# An antibody Fv against a CAP domain-containing protein from Sporomusa

Our target sequence: MNKDRADNGLTALKSNVQLTKLAEDYAQDMIKRGYFSHYNPEGLSPFQRMNNAGITYKTAGENLAINTSVAAAEKAFMNSSGHRANILNSTYTDVGVGVVRSPGGSVYVVQEFISK

Our starting Fv, with heavy (HC) and light (LC) chains each numbered sequentially: VH: EVQLQESGPSLVKPSQTLSLTCSVTGDSIALDVSSWIRKFPGNKLEYMGYISFSGGTYYHPSLKSRISITRDTSKNQHYLQLSSVTTEDTATYYCANLILGYWGEGTLVTVSA VL: DIVLTQSPATLSVTPGDSVSLSCRASQSEFLEIHWYQQKSHESPRLLIKYTDELVSGIPSRFSGSGSGTDFTLSINSVETEDFGMYFCQQNSYLPYTFGGGTKLEIK

Co-folded model of the target and the binder:
């Protein structure tokens, strides 16, 4: 992630403990309940999940992937215009990354972005 | 390399239970979420439901009273049961990992007296 | 349920033509569209995921675009192997849904 930002002339995103926990919890929930979506089965969006966690922000974004490895997921994110735009968004300041391997061996990757 | 293969009877009588097996070979990544999808005559696709590796299930609300998806992790198999079938259940049935894009070959099941 | 409306239902073209297939969704928030091809007697084949990410091994003449409720699959210079059914699909909301399909056929 931050290598891709550096390669594009952007400052590194700051690792954020609250966003990392949010991202890991979401990856675990998707694995446990078998869904893959920005909305959980209760219909909560990333913004609502951040708000419920007490996270304050000016702007926010979320990337999701299931892949064979973290490296493969990051490469795939950079090949998608929407995902790439989040990674390369110059207004974001903080990121949390959740990486959870499922029982079958796939990797669920959640990236939570904010600007403060 | 991942392969999915559906098996089961191709003809089922009305009111009986349709039972299908999905066998997965190769990488177990395809077993993380095991889905059933069916294609009706006329090319309409319907998502039926899934079972996760941990055993959590989701069923389409229109099928919830008649559908059961189960798995046997020791055999790398998952199973579809659809009870009280009618001729409207005639379709090609696929097992899949929809998220990663792995699909079985599909099996045509005809419901006929 | 998210309704995906594909148009046209049938598209008749000559090899070499460029075409666009439409998928319109009933909701827009956080919606991402995946595109499948299904030829006669074959399983669905994933072409595009997340609106515009070309799947590895899929020819570059295929591309996806769109946002909000309007999504497009484009085929630049259709080849004879491209004839068949095309479906859009969403997995942003349960139940996951498919479009009604567009049949691409030879003129």
């Amino acid at each position: 992630m931050n290598k891709d930002r550096a390669d594009n002339g952007l400052t590194a995103l700051k690792s954020n403990v609250q966003l990392t926990k949010l991202a890991e919890d979401y990856a675990q929930d998707m694995i446990k309940r078998g869904y893959f979506s920005h909305y959980n089965p209760e219909g909560l969006s990333p913004f609502q999940r951040m708000n419920n966690a007490g996270i304050t922000y000016k702007t926010a974004g979320e990337n999701l992937a299931i892949n064979t490895s973290v490296a493969a997921a990051e490469k795939a994110f950079m090949n998608s215009s929407g995902h790439r735009a989040n990674i390369l968004n110059s207004t974001y300041t903080d990121v949390g990354v959740g990486v959870v391997r499922s029982p079958g061996g796939s990797v669920y990757v959640v990236q939570e972005f904010i600007s403060k | 390399e991942v392969q999915l293969q559906e098996s089961g009877p191709s003809l089922v009588k009305p009111s009986q239970t349709l039972s299908l097996t999905c066998s997965v070979t190769g990488d177990s990544i395809a077993l993380d979420v095991s889905s059933w999808i069916r294609k009706f005559p006329g090319n309409k696709l319907e998502y039926m439901g899934y079972i996760s590796f941990s055993g959590g299930t989701y069923y389409h609300p229109s099928l919830k009273s008649r559908i059961s998806i189960t798995r046997d992790t020791s055999k790398n198999q998952h199973y579809l049961q659809l009870s009280s079938v009618t001729t409207e259940d005639t379709a090609t049935y696929y097992c899949a990992n929809l998220i990663l894009g792995y699909w079985g070959e599909g099996t045509l099941v005809t419901v006929s007296a | 349920d998210i309704v995906l409306t594909q148009s046209p239902a049938t598209l008749s073209v000559t090899p070499g033509d460029s075409v666009s297939l439409s998928c319109r969704a009933s909701q827009s928030e956080f919606l991402e569209i995946h595109w499948y091809q299904q030829k006669s007697h074959e399983s669905p084949r994933l072409l595009i995921k997340y609106t515009d990410e070309l799947v590895s091994g899929i020819p570059s003449r295929f591309s996806g675009s769109g946002s909000g409720t309007d999504f497009t699959l484009s085929i630049n210079s259709v080849e004879t192997e491209d004839f068949g059914m095309y479906f859009c699909q969403q997995n942003s909301y349960l139940p996951y849904t498919f479009g009604g399909g567009t049949k691409l056929e030879i003129k």

Every structure and binding change here came from computation, and none was observed experimentally.

## 1. HC D32L

Predicted binding to the target after HC D32L was sharply reduced. HC Asp32, in CDR-H1, had hydrogen-bonded to Ser102, Ser106 and the backbone of Gly104 and Ser106 (residues without HC or LC are the target's). With leucine, no reliable bound structure emerged. Leucine is similar in size, but its side chain cannot hydrogen-bond, so the swap probably removed a polar anchor.

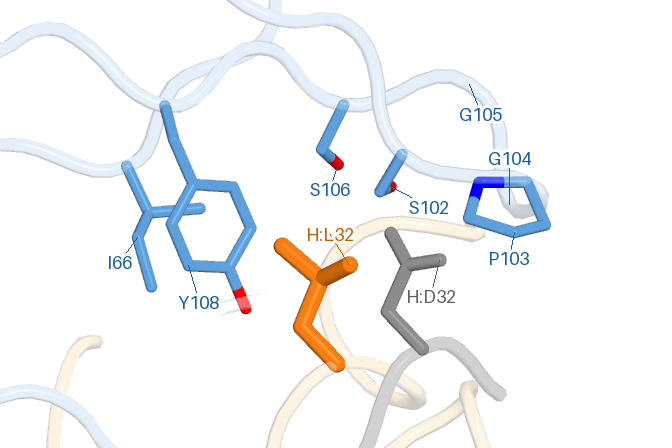
HC D32L beside Ser102, Gly104 and Ser106, with the old side chain gray, the new one orange and target residues blue. In every panel, a dashed line is a polar contact in that particular model; the text goes by what most predictions agree on, which may be fewer bonds.

## 2. HC I29F

With HC I29F introduced, predicted affinity fell. In the same loop, HC Ile29 had rested against Thr68, Gly105 and Ser106, its backbone bonded to Gly104. Phenylalanine touched all of these but lacked the backbone bond, and HC Asp32 lost its bond to the Ser106 backbone. The larger ring may have nudged CDR-H1 out of register.

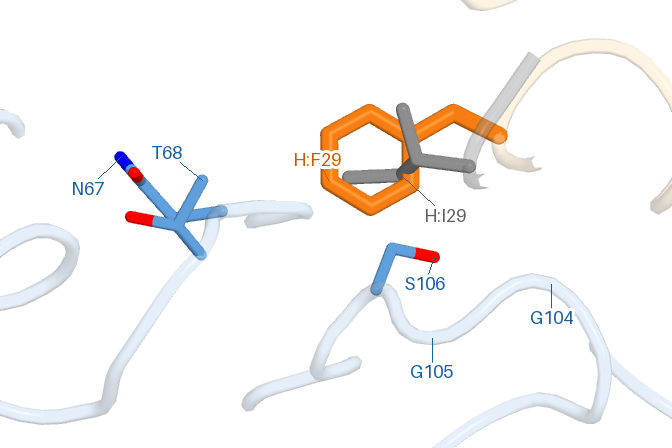
HC I29F with Thr68, Gly104, Gly105 and Ser106.

## 3. HC F53W and LC Y50L

Now a pair, HC F53W and LC Y50L, and the direction of predicted binding was downward. In CDR-H2, tryptophan covered Pro103 and Gly104 as phenylalanine had. In CDR-L2, leucine gave up tyrosine's contacts with Phe36 and His83 and touched Ser80 instead. Losing a ring beside those aromatic residues was a plausible cost, but CDR-H1 also lost bonds to Gly104, and we could not separate the swaps.

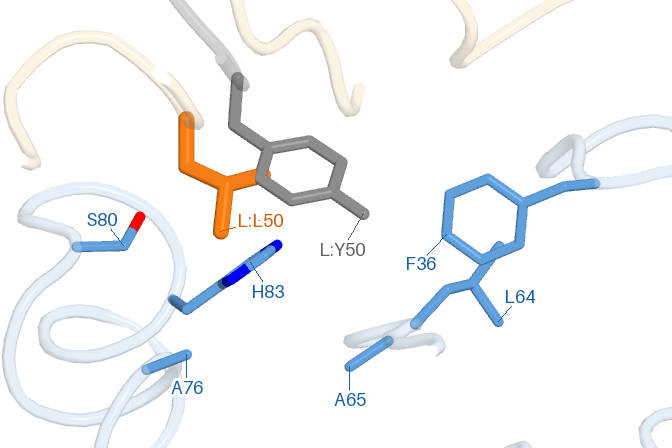
LC Y50L with Phe36, Ser80 and His83.

## 4. HC D32E and LC E32Y

Given HC D32E and LC E32Y, the variant was expected to fall short of the incumbent, still our starting design. HC Glu32 bonded to Ser102 and Tyr108, but lost aspartate's bonds to Gly104 and Ser106. LC Tyr32 lay against Gly82 and His83, where glutamate had only brushed His38 and His83. The HC swap preserved the charge, so if it was responsible, the extra length probably mattered.

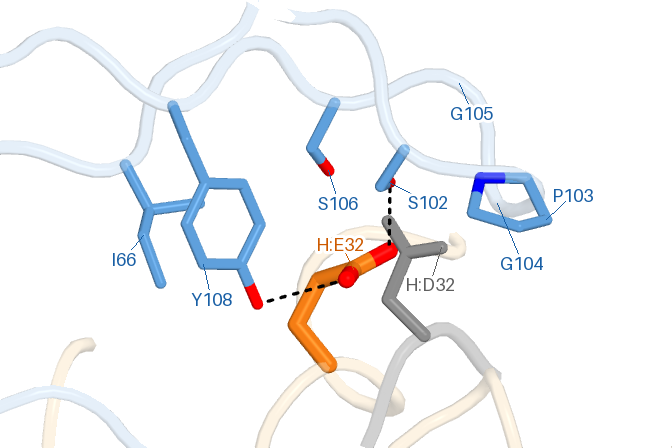
HC D32E with Ser102, Gly104, Ser106 and Tyr108.

## 5. HC S54L, LC E29L and LC S92I

Modelled binding after HC S54L, LC E29L and LC S92I was reduced. HC Leu54 traded serine's bond to the Lys32 backbone for packing on Ile31 and Pro103. LC Leu29 lost glutamate's bond to Tyr39 and found no lasting partner, while LC Ile92 kept a backbone bond to Ser37. Nearby, LC Phe30 came away from His38, Tyr39 and Pro46. The added hydrophobic surface apparently did not repay these losses.

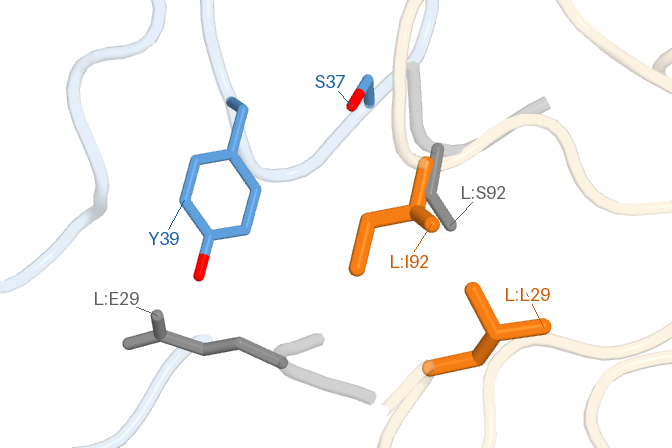
LC S92I and LC E29L with Ser37 and Tyr39.

## 6. HC S28N and HC S52R

With HC S28N and HC S52R introduced, computed affinity held roughly steady. Asparagine lost serine's bond to the Gly104 backbone. HC Arg52 lay along Arg33 and Gly34 and bonded to the Arg33 backbone, where serine had only grazed the surface. The binder shifted, and HC Asp32 let go of Ser102. Gains and losses may have cancelled, and we kept the incumbent.

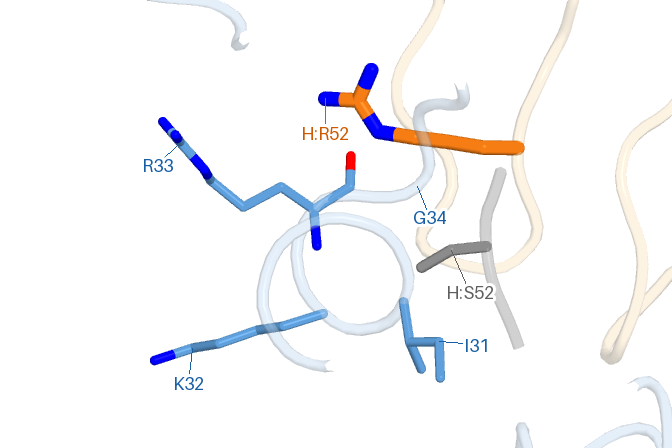
HC S52R with Lys32, Arg33 and Gly34.

## 7. HC S28N and HC S54E

For HC S28N with HC S54E, predicted binding pointed steeply downward. The serines had bonded to the backbones of Gly104 and Lys32, respectively, and the variant gave no trustworthy complex. HC S28N had just been tolerated with another partner, so suspicion fell on glutamate, without proof. An acid near a lysine sounds attractive, but a carboxylate cannot donate a hydrogen bond to a backbone carbonyl as a hydroxyl can.

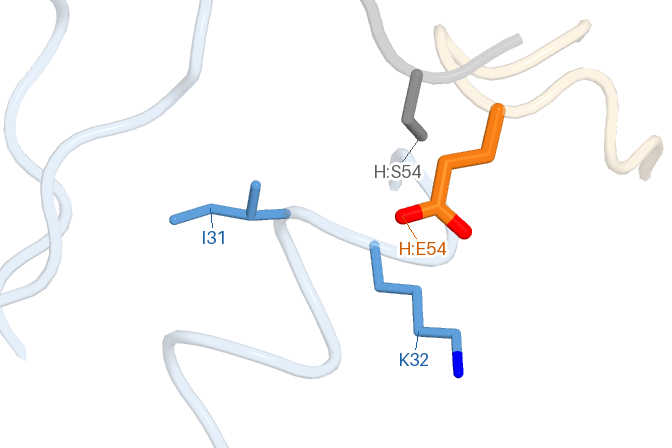
HC S54E with Ile31 and Lys32.

## 8. HC I99L

Given HC I99L, the variant was expected to surpass the incumbent, and it took over that role. This CDR-H3 residue packed against Phe36 and Ile66 both before and after. Around it, HC Leu100 reached Asn67 and HC Asp32 settled against Ser106, although HC Ser28 lost its Gly104 bond. Moving the branch one carbon outward probably suited this hydrophobic patch better.

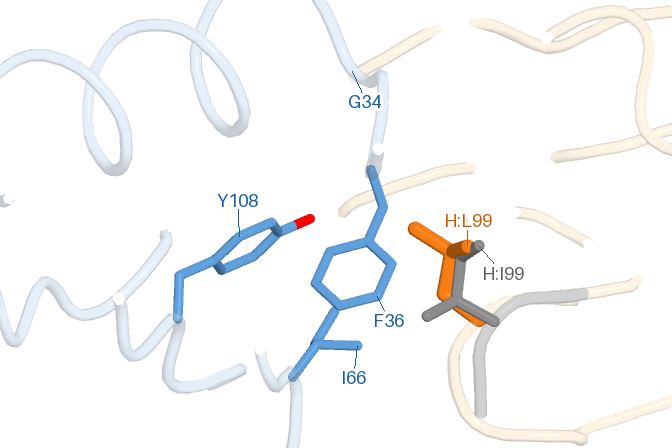
HC I99L with Phe36 and Ile66.

## 9. HC D32H, HC S54T and HC G56V

Predicted binding after HC D32H, HC S54T and HC G56V was weaker than the new incumbent's. HC Thr54 preserved the bond to the Lys32 backbone, and HC Val56 reached Arg33, where glycine had only skimmed Lys32. Histidine, however, held none of aspartate's contacts, and HC Ile29 lost its Gly104 bond. Given the earlier leucine result, losing HC Asp32 was the likeliest cause.

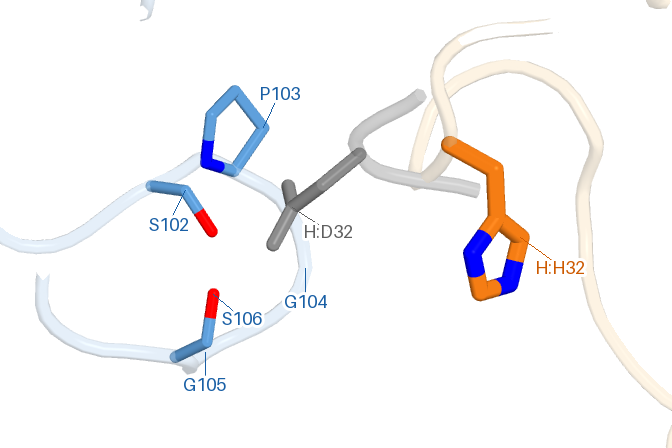
HC D32H with Ser102, Gly104 and Ser106.

## 10. HC S52A and LC Y93K

With HC S52A and LC Y93K introduced, predicted affinity rose, and both swaps were carried forward. Alanine gave up a bond that HC Ser52 made to the Lys32 backbone in the incumbent. In CDR-L3, lysine lay against Tyr39 as tyrosine had, presumably using its long aliphatic stem. Neither contact explained the gain, which may have come from the surroundings: LC Asn91 bonded to the Phe36 backbone, LC Ser92 moved its backbone bond from Ser37 to Tyr39, and HC Ser28 regained Gly104.

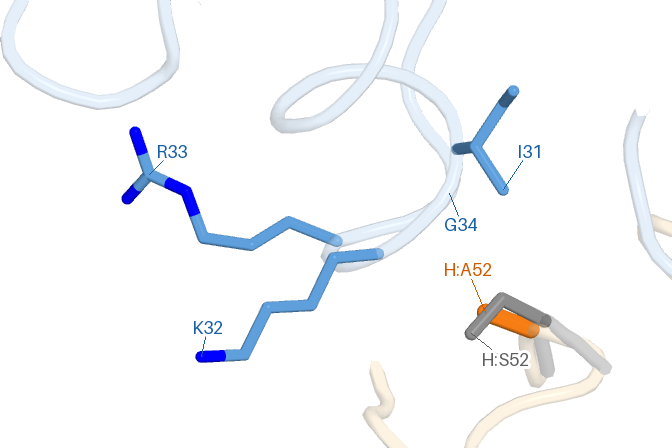
HC S52A with Ile31, Lys32, Arg33 and Gly34.

## 11. HC D32T and LC Q27K

HC D32T with LC Q27K sent modelled binding far downward. LC Lys27 only brushed Tyr39, like the glutamine before it. HC Thr32 kept no stable contact, the binder shifted, and HC Ser28 and HC Ile29 lost their bonds to Gly104. The swaps came together, but the pattern suggested that a lone hydroxyl could not replace aspartate's carboxylate.

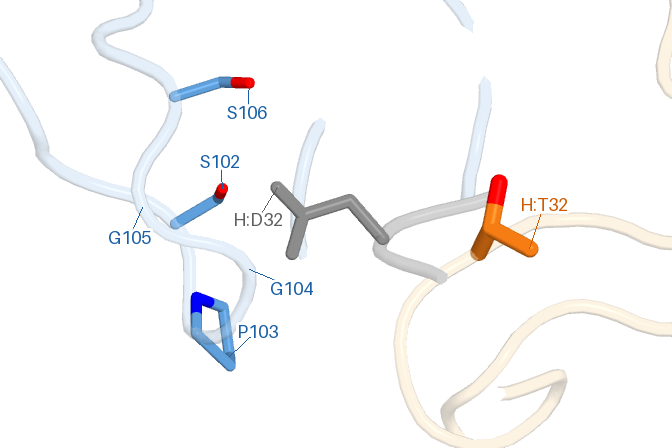
HC D32T with Ser102, Gly104 and Ser106.

## 12. LC S92D

Given LC S92D, the variant was expected to fall far short of the incumbent. Serine had paired backbone to backbone with Tyr39, whereas aspartate's backbone bonded to Ser37. Across the interface, HC Ser28 and HC Asp32 lost their bonds to Gly104. Earlier incumbents had also used Ser37, so that switch hardly explained so large a drop. Perhaps a bigger side chain, here also charged, sat poorly so close to the target's backbone.

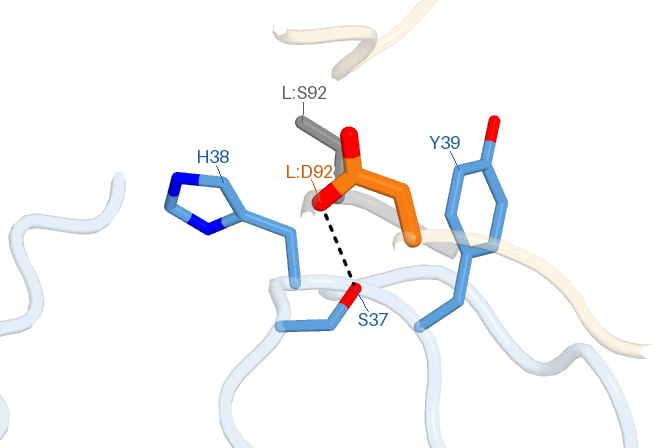
LC S92D with Ser37, His38 and Tyr39.

## 13. HC I29P, LC F30M and LC Y50F

Computed binding after HC I29P, LC F30M and LC Y50F was reduced. Proline, which has no backbone NH, lost the Gly104 bond and isoleucine's packing. LC Met30 kept His38, Tyr39 and Pro46 and touched Ser45, but missed Phe47. LC Phe50 kept Phe36 while losing His83 and a backbone bond to Ser80. Each swap surrendered something, so any could have contributed.

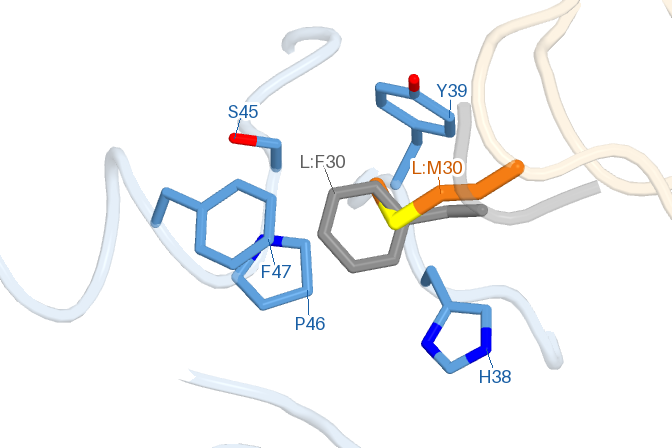
LC F30M with His38, Tyr39, Ser45, Pro46 and Phe47.

## 14. LC E29L, LC S92R and LC Y96F

With LC E29L, LC S92R and LC Y96F introduced, predicted affinity fell sharply. No dependable pose remained to inspect. In the incumbent, LC Glu29 had only grazed Tyr39 and Phe47, LC Ser92 had paired with the Tyr39 backbone, and LC Tyr96 had bonded to the Phe36 backbone. Phenylalanine lacks the hydroxyl for that bond, and arginine may have crowded the loop, but neither was tested alone.

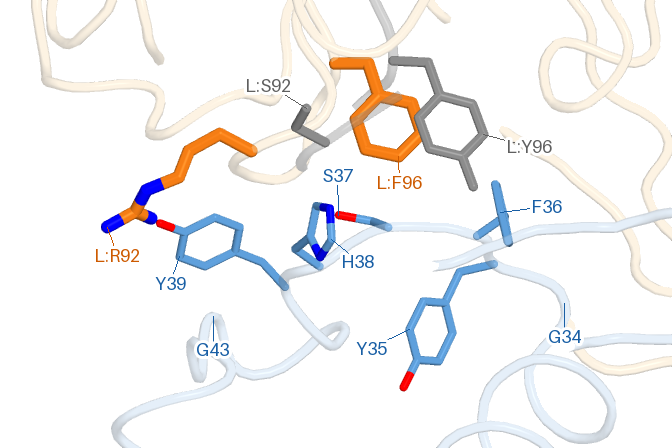
LC S92R and LC Y96F with Phe36, Ser37, His38 and Tyr39.

## 15. HC V33T, HC S54T and LC T51D

For HC V33T, HC S54T and LC T51D, the direction of predicted binding was upward, and this variant became the incumbent. HC Thr33 kept valine's packing on Gly34 and added a bond to its backbone. HC Thr54 kept serine's bond to the Lys32 backbone and also packed against that residue. LC position 51 made no lasting contact either way, while CDR-L1 gained bonds to Tyr39. Threonine's combination of hydroxyl and methyl plausibly helped, although HC S54T had also appeared in an unsuccessful variant, and no swap could take sole credit.

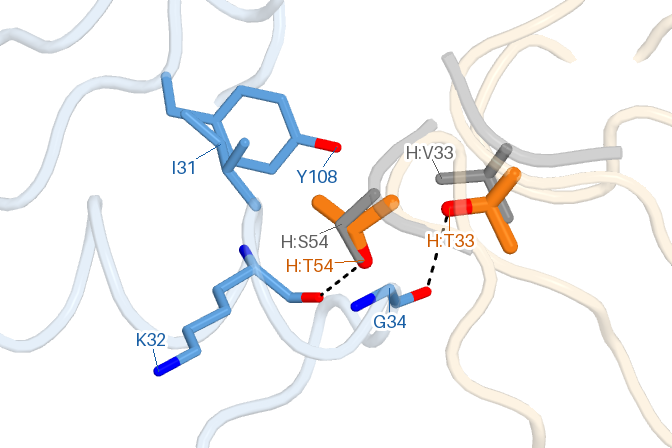
HC V33T and HC S54T with Lys32 and Gly34.

## 16. HC F53Y and LC N91S

Given HC F53Y and LC N91S, the variant was expected to trail the incumbent. Tyrosine sat on Pro103 as phenylalanine had, its hydroxyl finding no target partner. LC Ser91 lost asparagine's bond to the Phe36 backbone, and LC Glu29 slipped off Phe47. Serine may have been too short, though the swaps were not separated.

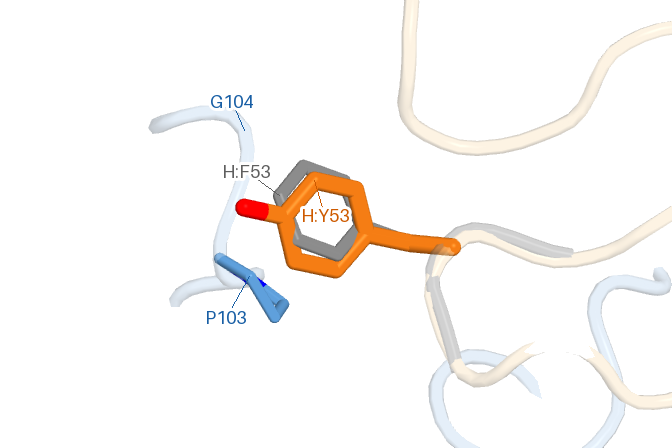
HC F53Y with Pro103 and Gly104.

## The resulting design

Our best design came from variant 15, carrying HC V33T, S52A, S54T and I99L, with LC T51D and Y93K. It was predicted to bind far better than the start, with a confidently modelled interface.

Its sequence: VH: EVQLQESGPSLVKPSQTLSLTCSVTGDSIALDTSSWIRKFPGNKLEYMGYIAFTGGTYYHPSLKSRISITRDTSKNQHYLQLSSVTTEDTATYYCANLLLGYWGEGTLVTVSA VL: DIVLTQSPATLSVTPGDSVSLSCRASQSEFLEIHWYQQKSHESPRLLIKYDDELVSGIPSRFSGSGSGTDFTLSINSVETEDFGMYFCQQNSKLPYTFGGGTKLEIK

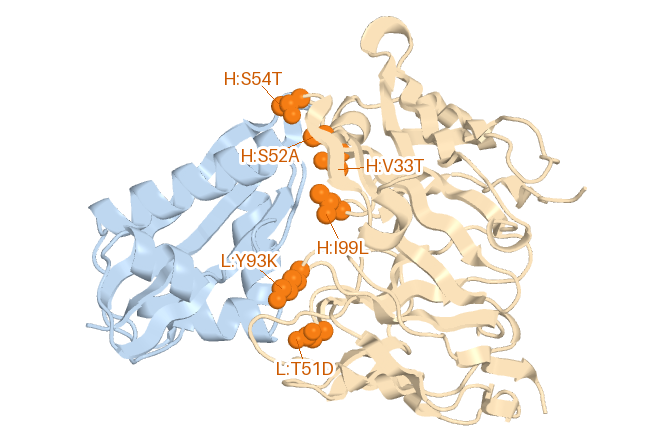
The whole final complex, with the target pale blue, the binder pale orange and side chains that differ from the start as orange spheres.

So what did this target want? The predictions favored short polar side chains against its exposed backbone: aspartate at HC 32 for Ser102, Gly104 and Ser106, and threonines at HC 33 and 54 for Gly34 and Lys32. HC Ile29 and LC Ser92 supplied backbone pairing, while LC Asn91 and LC Tyr96 held the Phe36 backbone. HC Tyr50 bonded to Arg33 and LC Asp52 to Ser81, though neither was varied.

For packing, the predictions favored leucine at HC 99 against Phe36 and Ile66. The best design also kept rings at HC Phe53 on Pro103, LC Phe30 among Tyr39, Pro46 and Phe47, and LC Tyr50 between Phe36 and His83.

They argued against replacing HC Asp32, even with glutamate, against a ring or proline at HC 29, and against enlarging or charging LC Ser92. Leucine or glutamate at HC 54 also looked unwise. Much of this evidence came from combined swaps, but overall the predictions favored modest changes of shape that preserved the hydrogen bonds to the target's backbone.